How does a small protein grip a surface made of exposed loops, where prolines and greasy side chains sit among acidic groups and bare backbone? That is the problem posed by this site on an Ecp2 effector protein domain-containing protein from Trichoderma. All structures and outcomes here come from computer prediction, and real binding may differ.

The target sequence: MRSSVYAAAFFSLVTLGFAAECHPKVDPIPTFSLSDGRNLQNDVHGNQFQPPLEFPLTIDPAHTASFSVGSAIACIENAYSYESTRIGQTDLANAIQNIMDECDNGDGTTKGGKVDIIGDNGLPLEVLIQDRSLGCEN

The starting binder, a 71-residue minibinder that meets the target with two helices: MRLTFRFTANGITIVISAESETGDAAARAEFFLDVMRELRDRRQNGDGDPEVLQAAYRAAWNMFRKYLRLQ

Predicted structure:
């Protein structure tokens, strides 16, 4: 008897984006309010900035877009020197959520972190959430 | 060997140096954390222009990230 049952080919679905990397939990890296990071996430999700952000958000070559809520700052960096890339509203909100979920200290504070995501042209963008005293890299 | 952080803004220059046994990425990352501590302490103590100290602190953070990634 010929068995023609192959084990179904396992498709490892390529997950969109990358895992969040938390900032090292060492002094002097500052902590900030987790609630401010969550408010930043929610403001992106509902586009509650004044004026509203224009999505998809365009990041020019070698530039960083930034916005803040309370003690939290988001930095969205295109490190590529020659081409703009763009990020959608949902993708940005999900990236922020991933950082806030992964990098929660468990006491209402966080040091933040980063995640790389894929922009609409296939190029990576770095999404960084951190204490606003750290600012953003240009 | 001597590791040096130099930062200038608004006509003010900050120089912080420390001796290190090595100059590899790990040693430089550790040095820039020490620079961040020093700049935070100066700001908390009112020792210098707070705007320049904060800008220097951000620069040291960026140097720390650079060398952290090179490990």
């Amino acid at each position: 008897m010929r068995s023609s049952v192959y084990a179904a080919a396992f498709f490892s679905l390529v997950t969109l984006g990358f895992a969040a990397e938390c900032h090292p939990k060492v002094d002097p890296i500052p902590t900030f309010s987790l609630s401010d990071g969550r408010n930043l996430q929610n403001d992106v999700h509902g586009n509650q900035f004044q004026p509203p952000l224009e999505f998809p958000l365009t990041i020019d070559p070698a530039h960083t877009a930034s916005f803040s809520v309370g003690s939290a700052i988001a930095c969205i960096e295109n490190a590529y020197s020659y081409e703009s890339t763009r990020i959608g509203q949902t993708d940005l909100a999900n990236a922020i959520q991933n950082i806030m979920d992964e990098c929660d200290n468990g006491d209402g504070t966080t040091k933040g972190g980063k995640v790389d995501i894929i922009g609409d042209n296939g190029l990576p963008l770095e999404v960084l959430i951190q204490d606003r005293s750290l600012g953003c890299e240009n | 060997m001597r590791l040096t952080f130099r930062f200038t803004a608004n006509g003010i220059t900050i120089v912080i140096s420390a001796e290190s046994e090595t100059g590899d990425a790990a040693a430089r990352a550790e040095f820039f954390l020490d620079v961040m501590r020093e700049l935070r302490d100066r700001r908390q103590n009112g020792d210098g222009d707070p705007e320049v100290l904060q800008a220097a602190y951000r620069a040291a953070w960026n140097m720390f990230r650079k060398y952290l990634r090179l490990q």

Binder R58, in the second helix, hydrogen-bonds to the backbone of target S133 and lies against L134 and G135. What does R58E do? Predicted affinity falls steeply, and no reliable pose emerges. Glutamate cannot donate a hydrogen bond to a backbone carbonyl, and it probably suits this acidic site poorly.

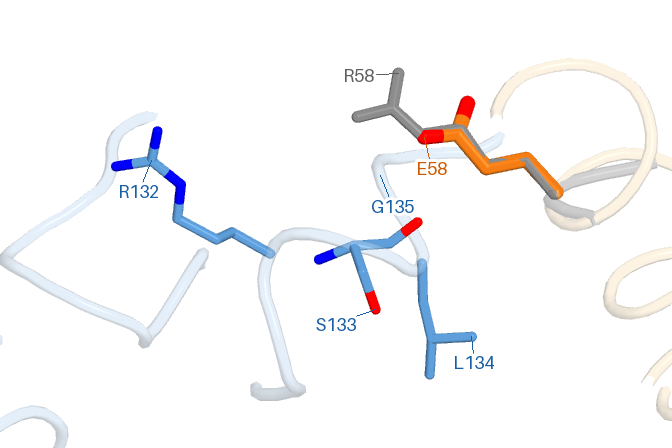
R58E overlaid on the earlier pose beside target R132 to G135, with the old side chain gray, the new one orange and target residues blue. Dashes in these pictures mark polar contacts in a single prediction; the discussion ignores those that don't recur across predictions.

What about R37F, which replaces a first-helix arginine that salt-bridges target D27, hydrogen-bonds its backbone and rests on P28? The modelled interaction gets much weaker, leaving the binder without a dependable placement. A phenyl ring could cover proline, but cannot supply the charge or the hydrogen bond.

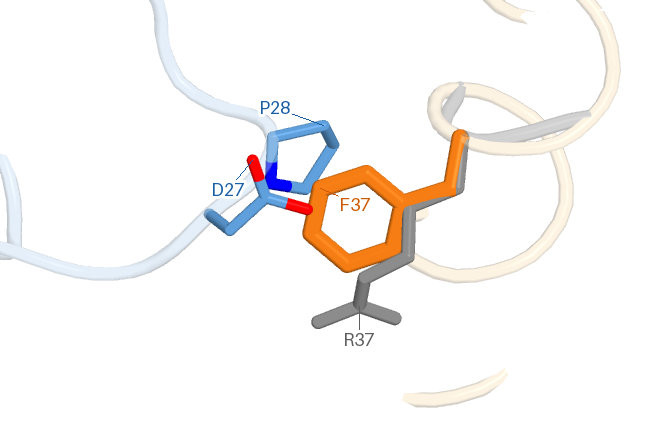
R37F overlaid on the earlier pose, near target D27 and P28.

Binder Q54, in the second helix, only grazes target S133. How does Q54L fare? Predicted affinity rises, and this variant becomes the working design. Leucine also just brushes S133, so the contacts do not explain the gain; its preference for helices may contribute.

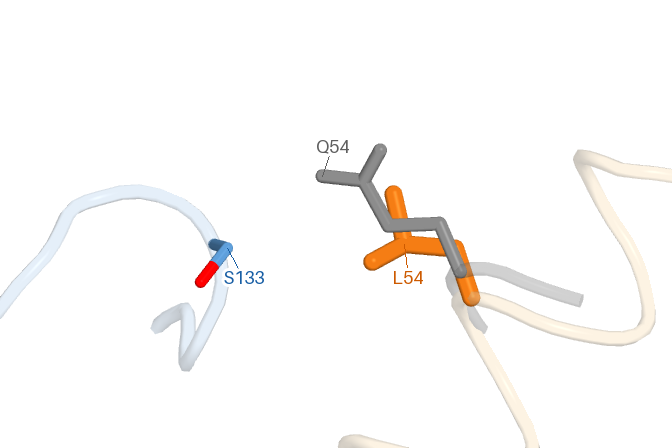
Q54L beside target S133.

Binder L33 nestles against target V26, P28 and I29, while R58 now hydrogen-bonds to the backbone of both R132 and S133. What follows from L33M with R58K? The modelled interaction weakens sharply, with no trustworthy pose. Both edits keep the general chemistry but alter shape, and either could be responsible.

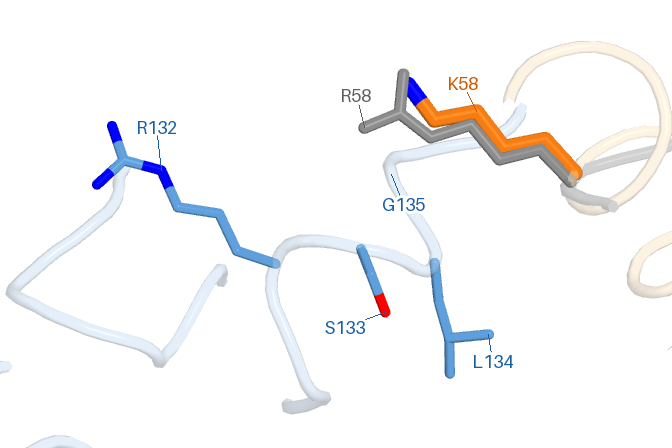
R58K overlaid on the earlier pose, near target R132 to G135.

Back at binder R37, the partner of target D27, what does R37D bring? Predicted affinity drops a long way, and the complex cannot be placed with confidence. An acid facing an acid probably turns attraction into repulsion.

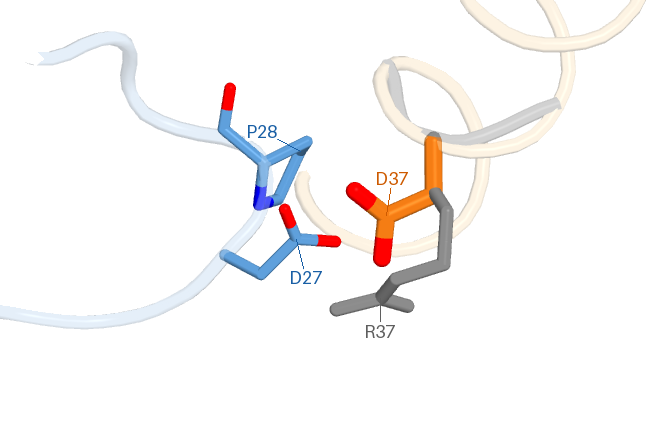
R37D overlaid on the earlier pose, near target D27 and P28.

Binder Y57 hydrogen-bonds to the backbone of target P28 and touches L134, R58 holds the backbone of R132 and S133, and L68 rests on P24. What happens with Y57F, R58K and L68I together? The modelled interaction gets stronger, and all three edits enter the working design. F57 lies against P30 and L134, K58 touches S133 and L134 without the hydrogen bonds, and I68 makes no lasting contact. The nonpolar ring may suit its neighbours, though no edit can be credited alone. Lysine is evidently tolerable here, which casts some suspicion on the earlier L33M.

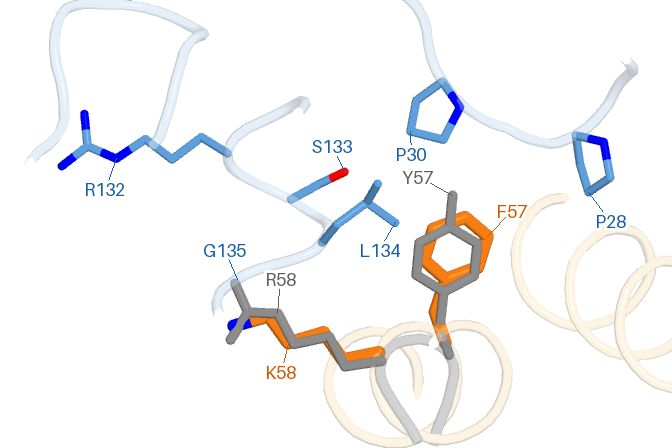
R58K and Y57F among target P28, P30 and R132 to G135.

With binder K58 leaning on target S133 and L134, what is the effect of K58E? Predicted affinity plunges, and no credible pose remains. Since this lysine had no steady hydrogen bond to lose, the reversed charge is the likely problem.

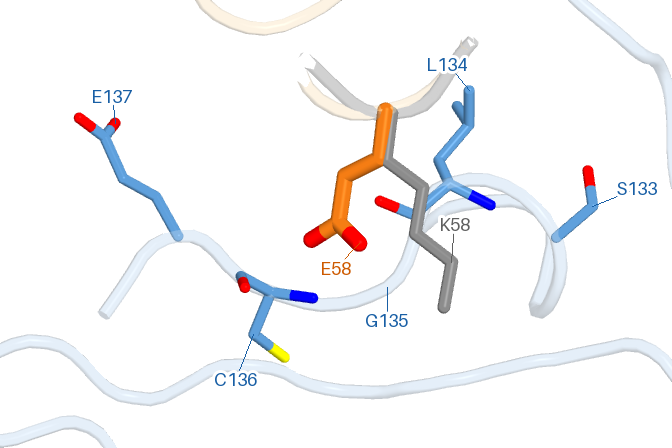
K58E overlaid on the earlier pose, near target S133 to E137.

Binder R37 and R40 both pair with target D27, and K58 touches S133 and L134. How do R37L, R40Y and K58H perform together? The modelled interaction is far weaker and the placement uncertain. Losing positive charge on both helices is a plausible cause, though the shares cannot be separated.

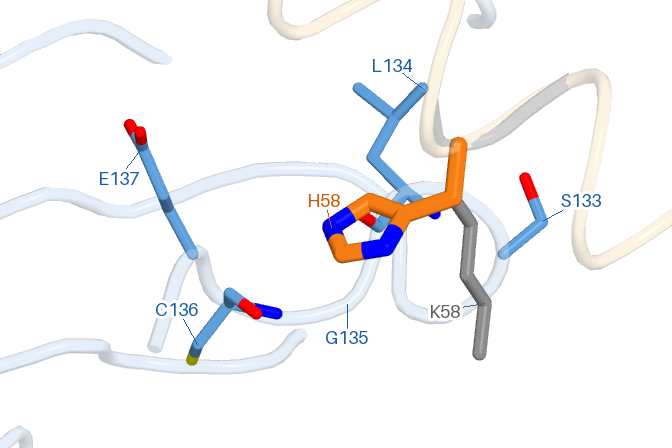
K58H overlaid on the earlier pose, near target S133 to E137.

Consider R37H, W61F and R69N. Binder R37 grips target D27, W61 sits among H23, I29, Q130 and L134 with a hydrogen bond to Q130, and R69 pairs with E126. Which way does the prediction move? Predicted affinity falls heavily. H37 merely touches D27 and P28, F61 keeps only H23 and I29, and N69 grazes E21. Binder R40 and F57 gain contact with P28, but L33 leaves I29 and K58 leaves S133. The lost polar bonds and the smaller ring probably all matter.

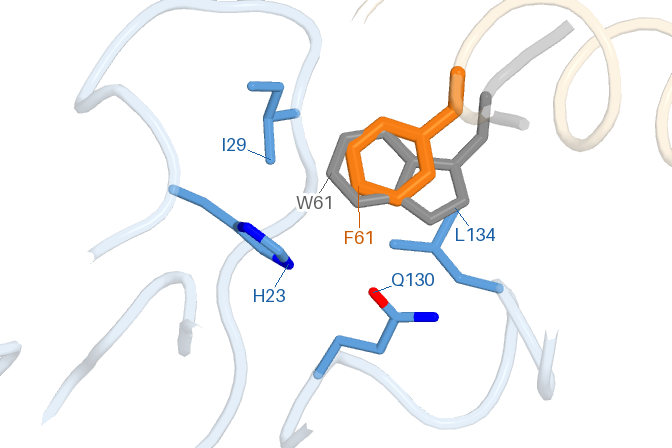
W61F among target H23, I29, Q130 and L134.

What of R37N, F57M and F64L, where binder R37 holds target D27, F57 covers P30 and L134, and F64 covers P24 and I29? The modelled interaction gets much weaker, with no convincing pose. Asparagine is short and neutral, and two flat rings disappear as well, so several causes are possible.

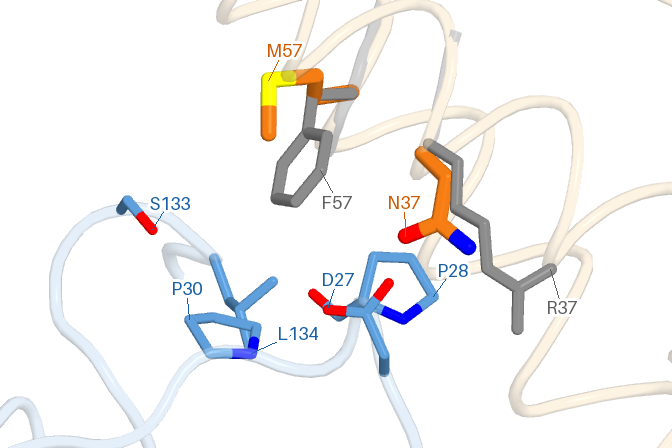
F57M and R37N overlaid on the earlier pose, near target D27, P28, P30, S133 and L134.

Binder K58 touches target S133 and L134, while I68 has no steady partner. What comes of K58R with I68E? Predicted affinity rises, and the working design takes both edits. R58 again hydrogen-bonds to the backbone of R132 and S133 and reaches G135, whereas E68 just skims P24. Arginine's broad hydrogen-bonding tip is the likelier explanation, but this variant does not isolate it.

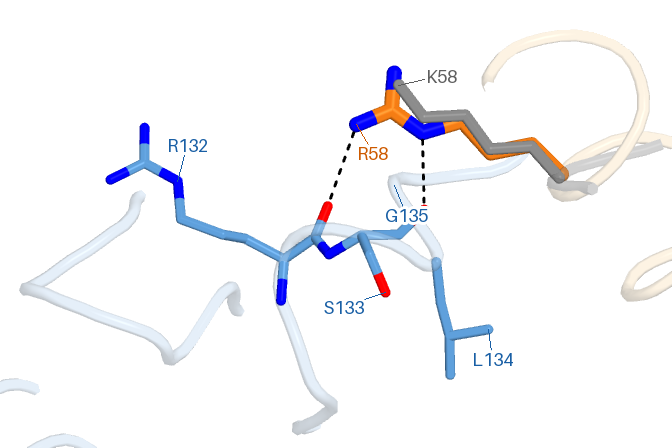
K58R beside target R132 to G135.

Binder L54 now rests on target S133, F57 on L134, and R58 along R132 to G135. What results from L54F, F57N and R58V? The modelled interaction weakens greatly, and no reliable pose is found. Valine cannot make arginine's hydrogen bonds and asparagine offers L134 little nonpolar surface, either of which might loosen this patch.

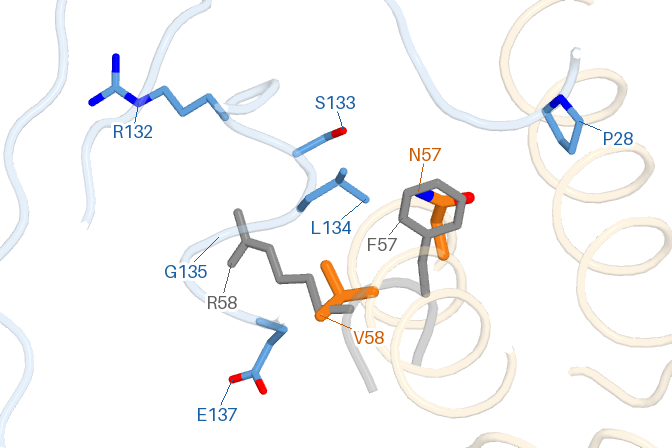
R58V and F57N overlaid on the earlier pose, near target P28, R132 to G135 and E137.

How does R40A with L54Q turn out, given that binder R40 pairs with target D27 and L54 touches S133? Predicted affinity falls a long way. Q54 gains a hydrogen bond to the S133 backbone and F57 reaches P30, but A40 has no steady contact, R37 loses its bonds to D27, and F64 leaves I29. Binder R69 also nears the like-charged target K114. Disruption around D27 probably outweighs the new bond.

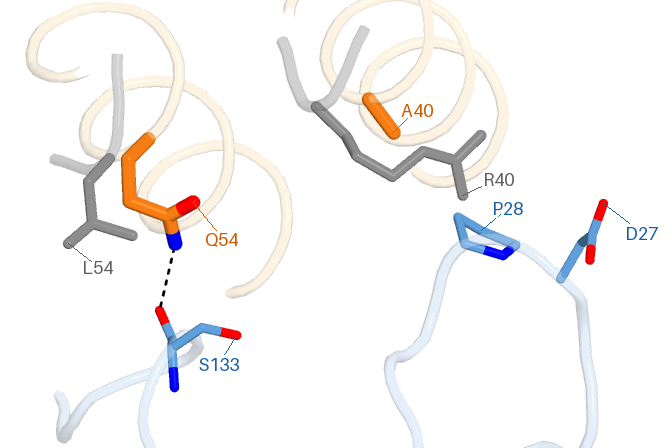
L54Q and R40A near target D27, P28 and S133.

Binder R6 lies in a strand with no steady target contact, L54 touches target S133, and F57 touches L134. What do R6T, L54Q and F57Y do? The modelled interaction gets far weaker. T6 stays out of contact, Q54 and Y57 hydrogen-bond to the backbone of S133 and P28 respectively, and R37 loses its backbone bond to D27. Added hydrogen bonds need not pay, perhaps because the groups involved must first shed water.

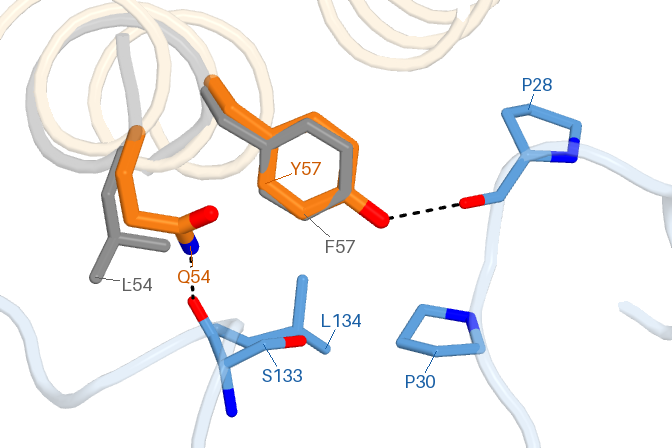
F57Y and L54Q near target P28, P30, S133 and L134.

Binder R37 is bound to target D27, and E68 skims P24. Where do R37P and E68K lead? Predicted affinity drops sharply. The binder adopts a different pose, with P37 against target Y80, Y82 and L123, and K68 paired with E77. Proline removes the charge and tends to distort helices, which may explain the move.

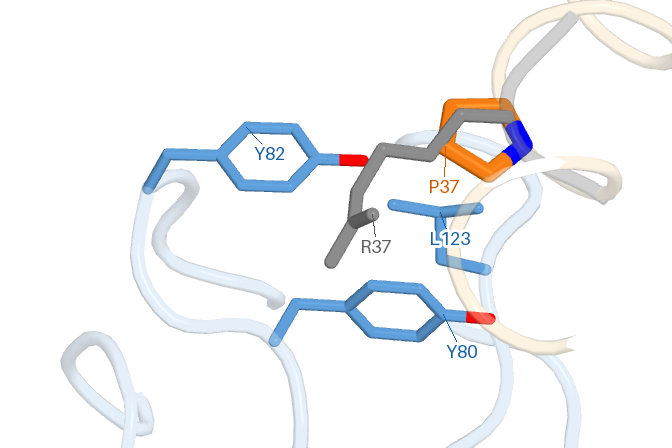
R37P near target Y80, Y82 and L123, with the old binder overlaid on the new pose.

What does W61F do alone, where the binder's tryptophan spans target H23, I29, Q130 and L134? The modelled interaction becomes much weaker. F61 keeps the other contacts but misses Q130, while L54 and R58 stop resting on S133 and R58 loses its bond to R132. The larger indole ring appears to fill this space and position its neighbours.

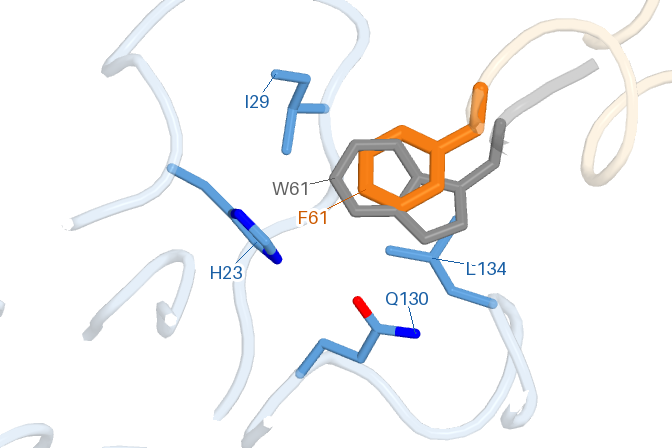
W61F among target H23, I29, Q130 and L134.

And R40A alone, at the binder arginine that shares target D27 with R37? Predicted affinity falls, though less than when L54Q accompanied it, which again favors leucine at 54. A40 makes no lasting contact, R37 lets go of D27, and F64 leaves I29. The two arginines seem to work as a unit.

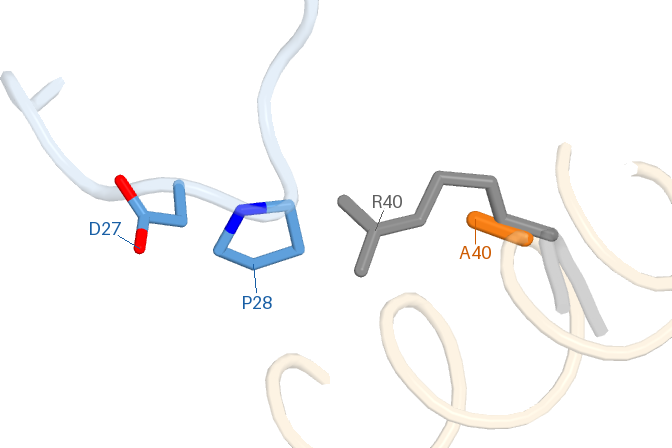
R40A near target D27 and P28.

Binder L33 fits against target V26, P28 and I29, R40 pairs with D27, and R65 salt-bridges E77, E126 and E137. What is the result of L33Y, R40K and R65A? The modelled interaction is much weaker, without a dependable pose. Tyrosine may crowd the loop and alanine abandons the acidic cluster, but the blame cannot be divided.

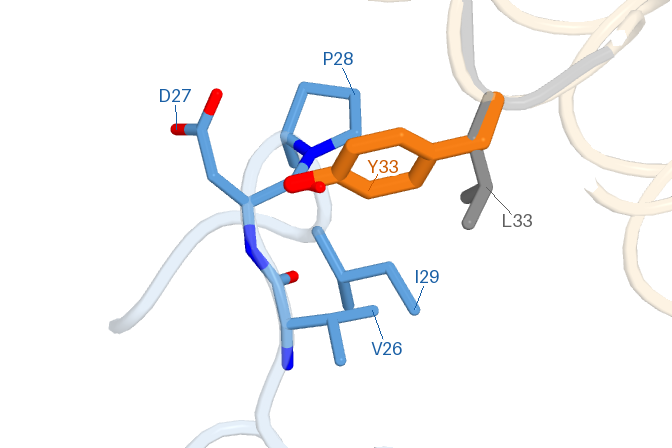
L33Y overlaid on the earlier pose, near target V26 to I29.

With binder R40 on target D27 and F57 on L134, how do R40H and F57Y fare? Predicted affinity falls steeply. H40 has no steady partner, Y57 touches S133 and L134, and binder R69 approaches the positive target K114. Histidine, shorter and mostly neutral, is probably a poor partner for D27, and the added hydroxyl may also cost something.

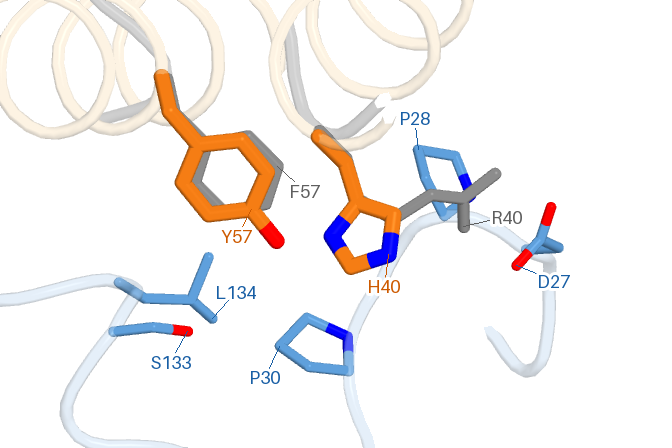
F57Y and R40H near target D27, P28, P30, S133 and L134.

The best design overall is the working design produced by K58R with I68E. It differs from the start by Q54L, Y57F and L68E, and has a confidently modelled interface and much higher predicted affinity.

Its sequence: MRLTFRFTANGITIVISAESETGDAAARAEFFLDVMRELRDRRQNGDGDPEVLLAAFRAAWNMFRKYERLQ

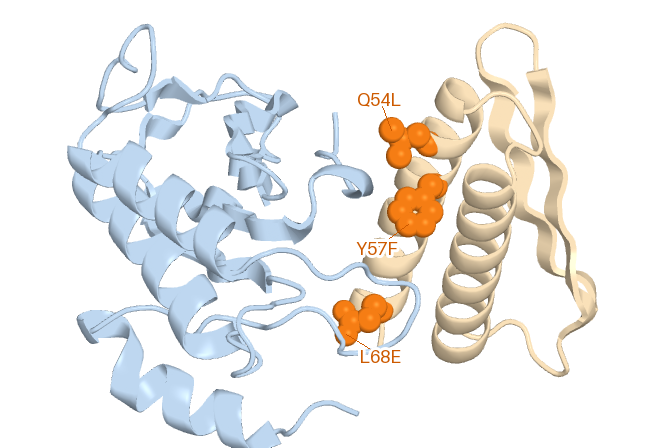
The final complex, with the target pale blue, the binder pale orange and side chains that differ from the start as orange spheres.

For this target, the predictions favor a nonpolar centre bordered by arginines. Binder R37 and R40 hold target D27, R58 bonds to the backbone of R132 and S133, and R65 faces E77, E126 and E137, though R65 was never edited alone. Lysine can serve at 58 in some settings. The centre needs the large ring of W61, supported by L33, M36 and F64 on the target loop from P24 to I29. Leucine is preferred to glutamine at 54 and, less certainly, phenylalanine to tyrosine at 57, while 68 appears tolerant. The predictions argue against acids at 37 or 58, removing the charge at 37 or 40, shrinking W61, and trading nonpolar contact for a hydrogen bond on the assumption that it must help.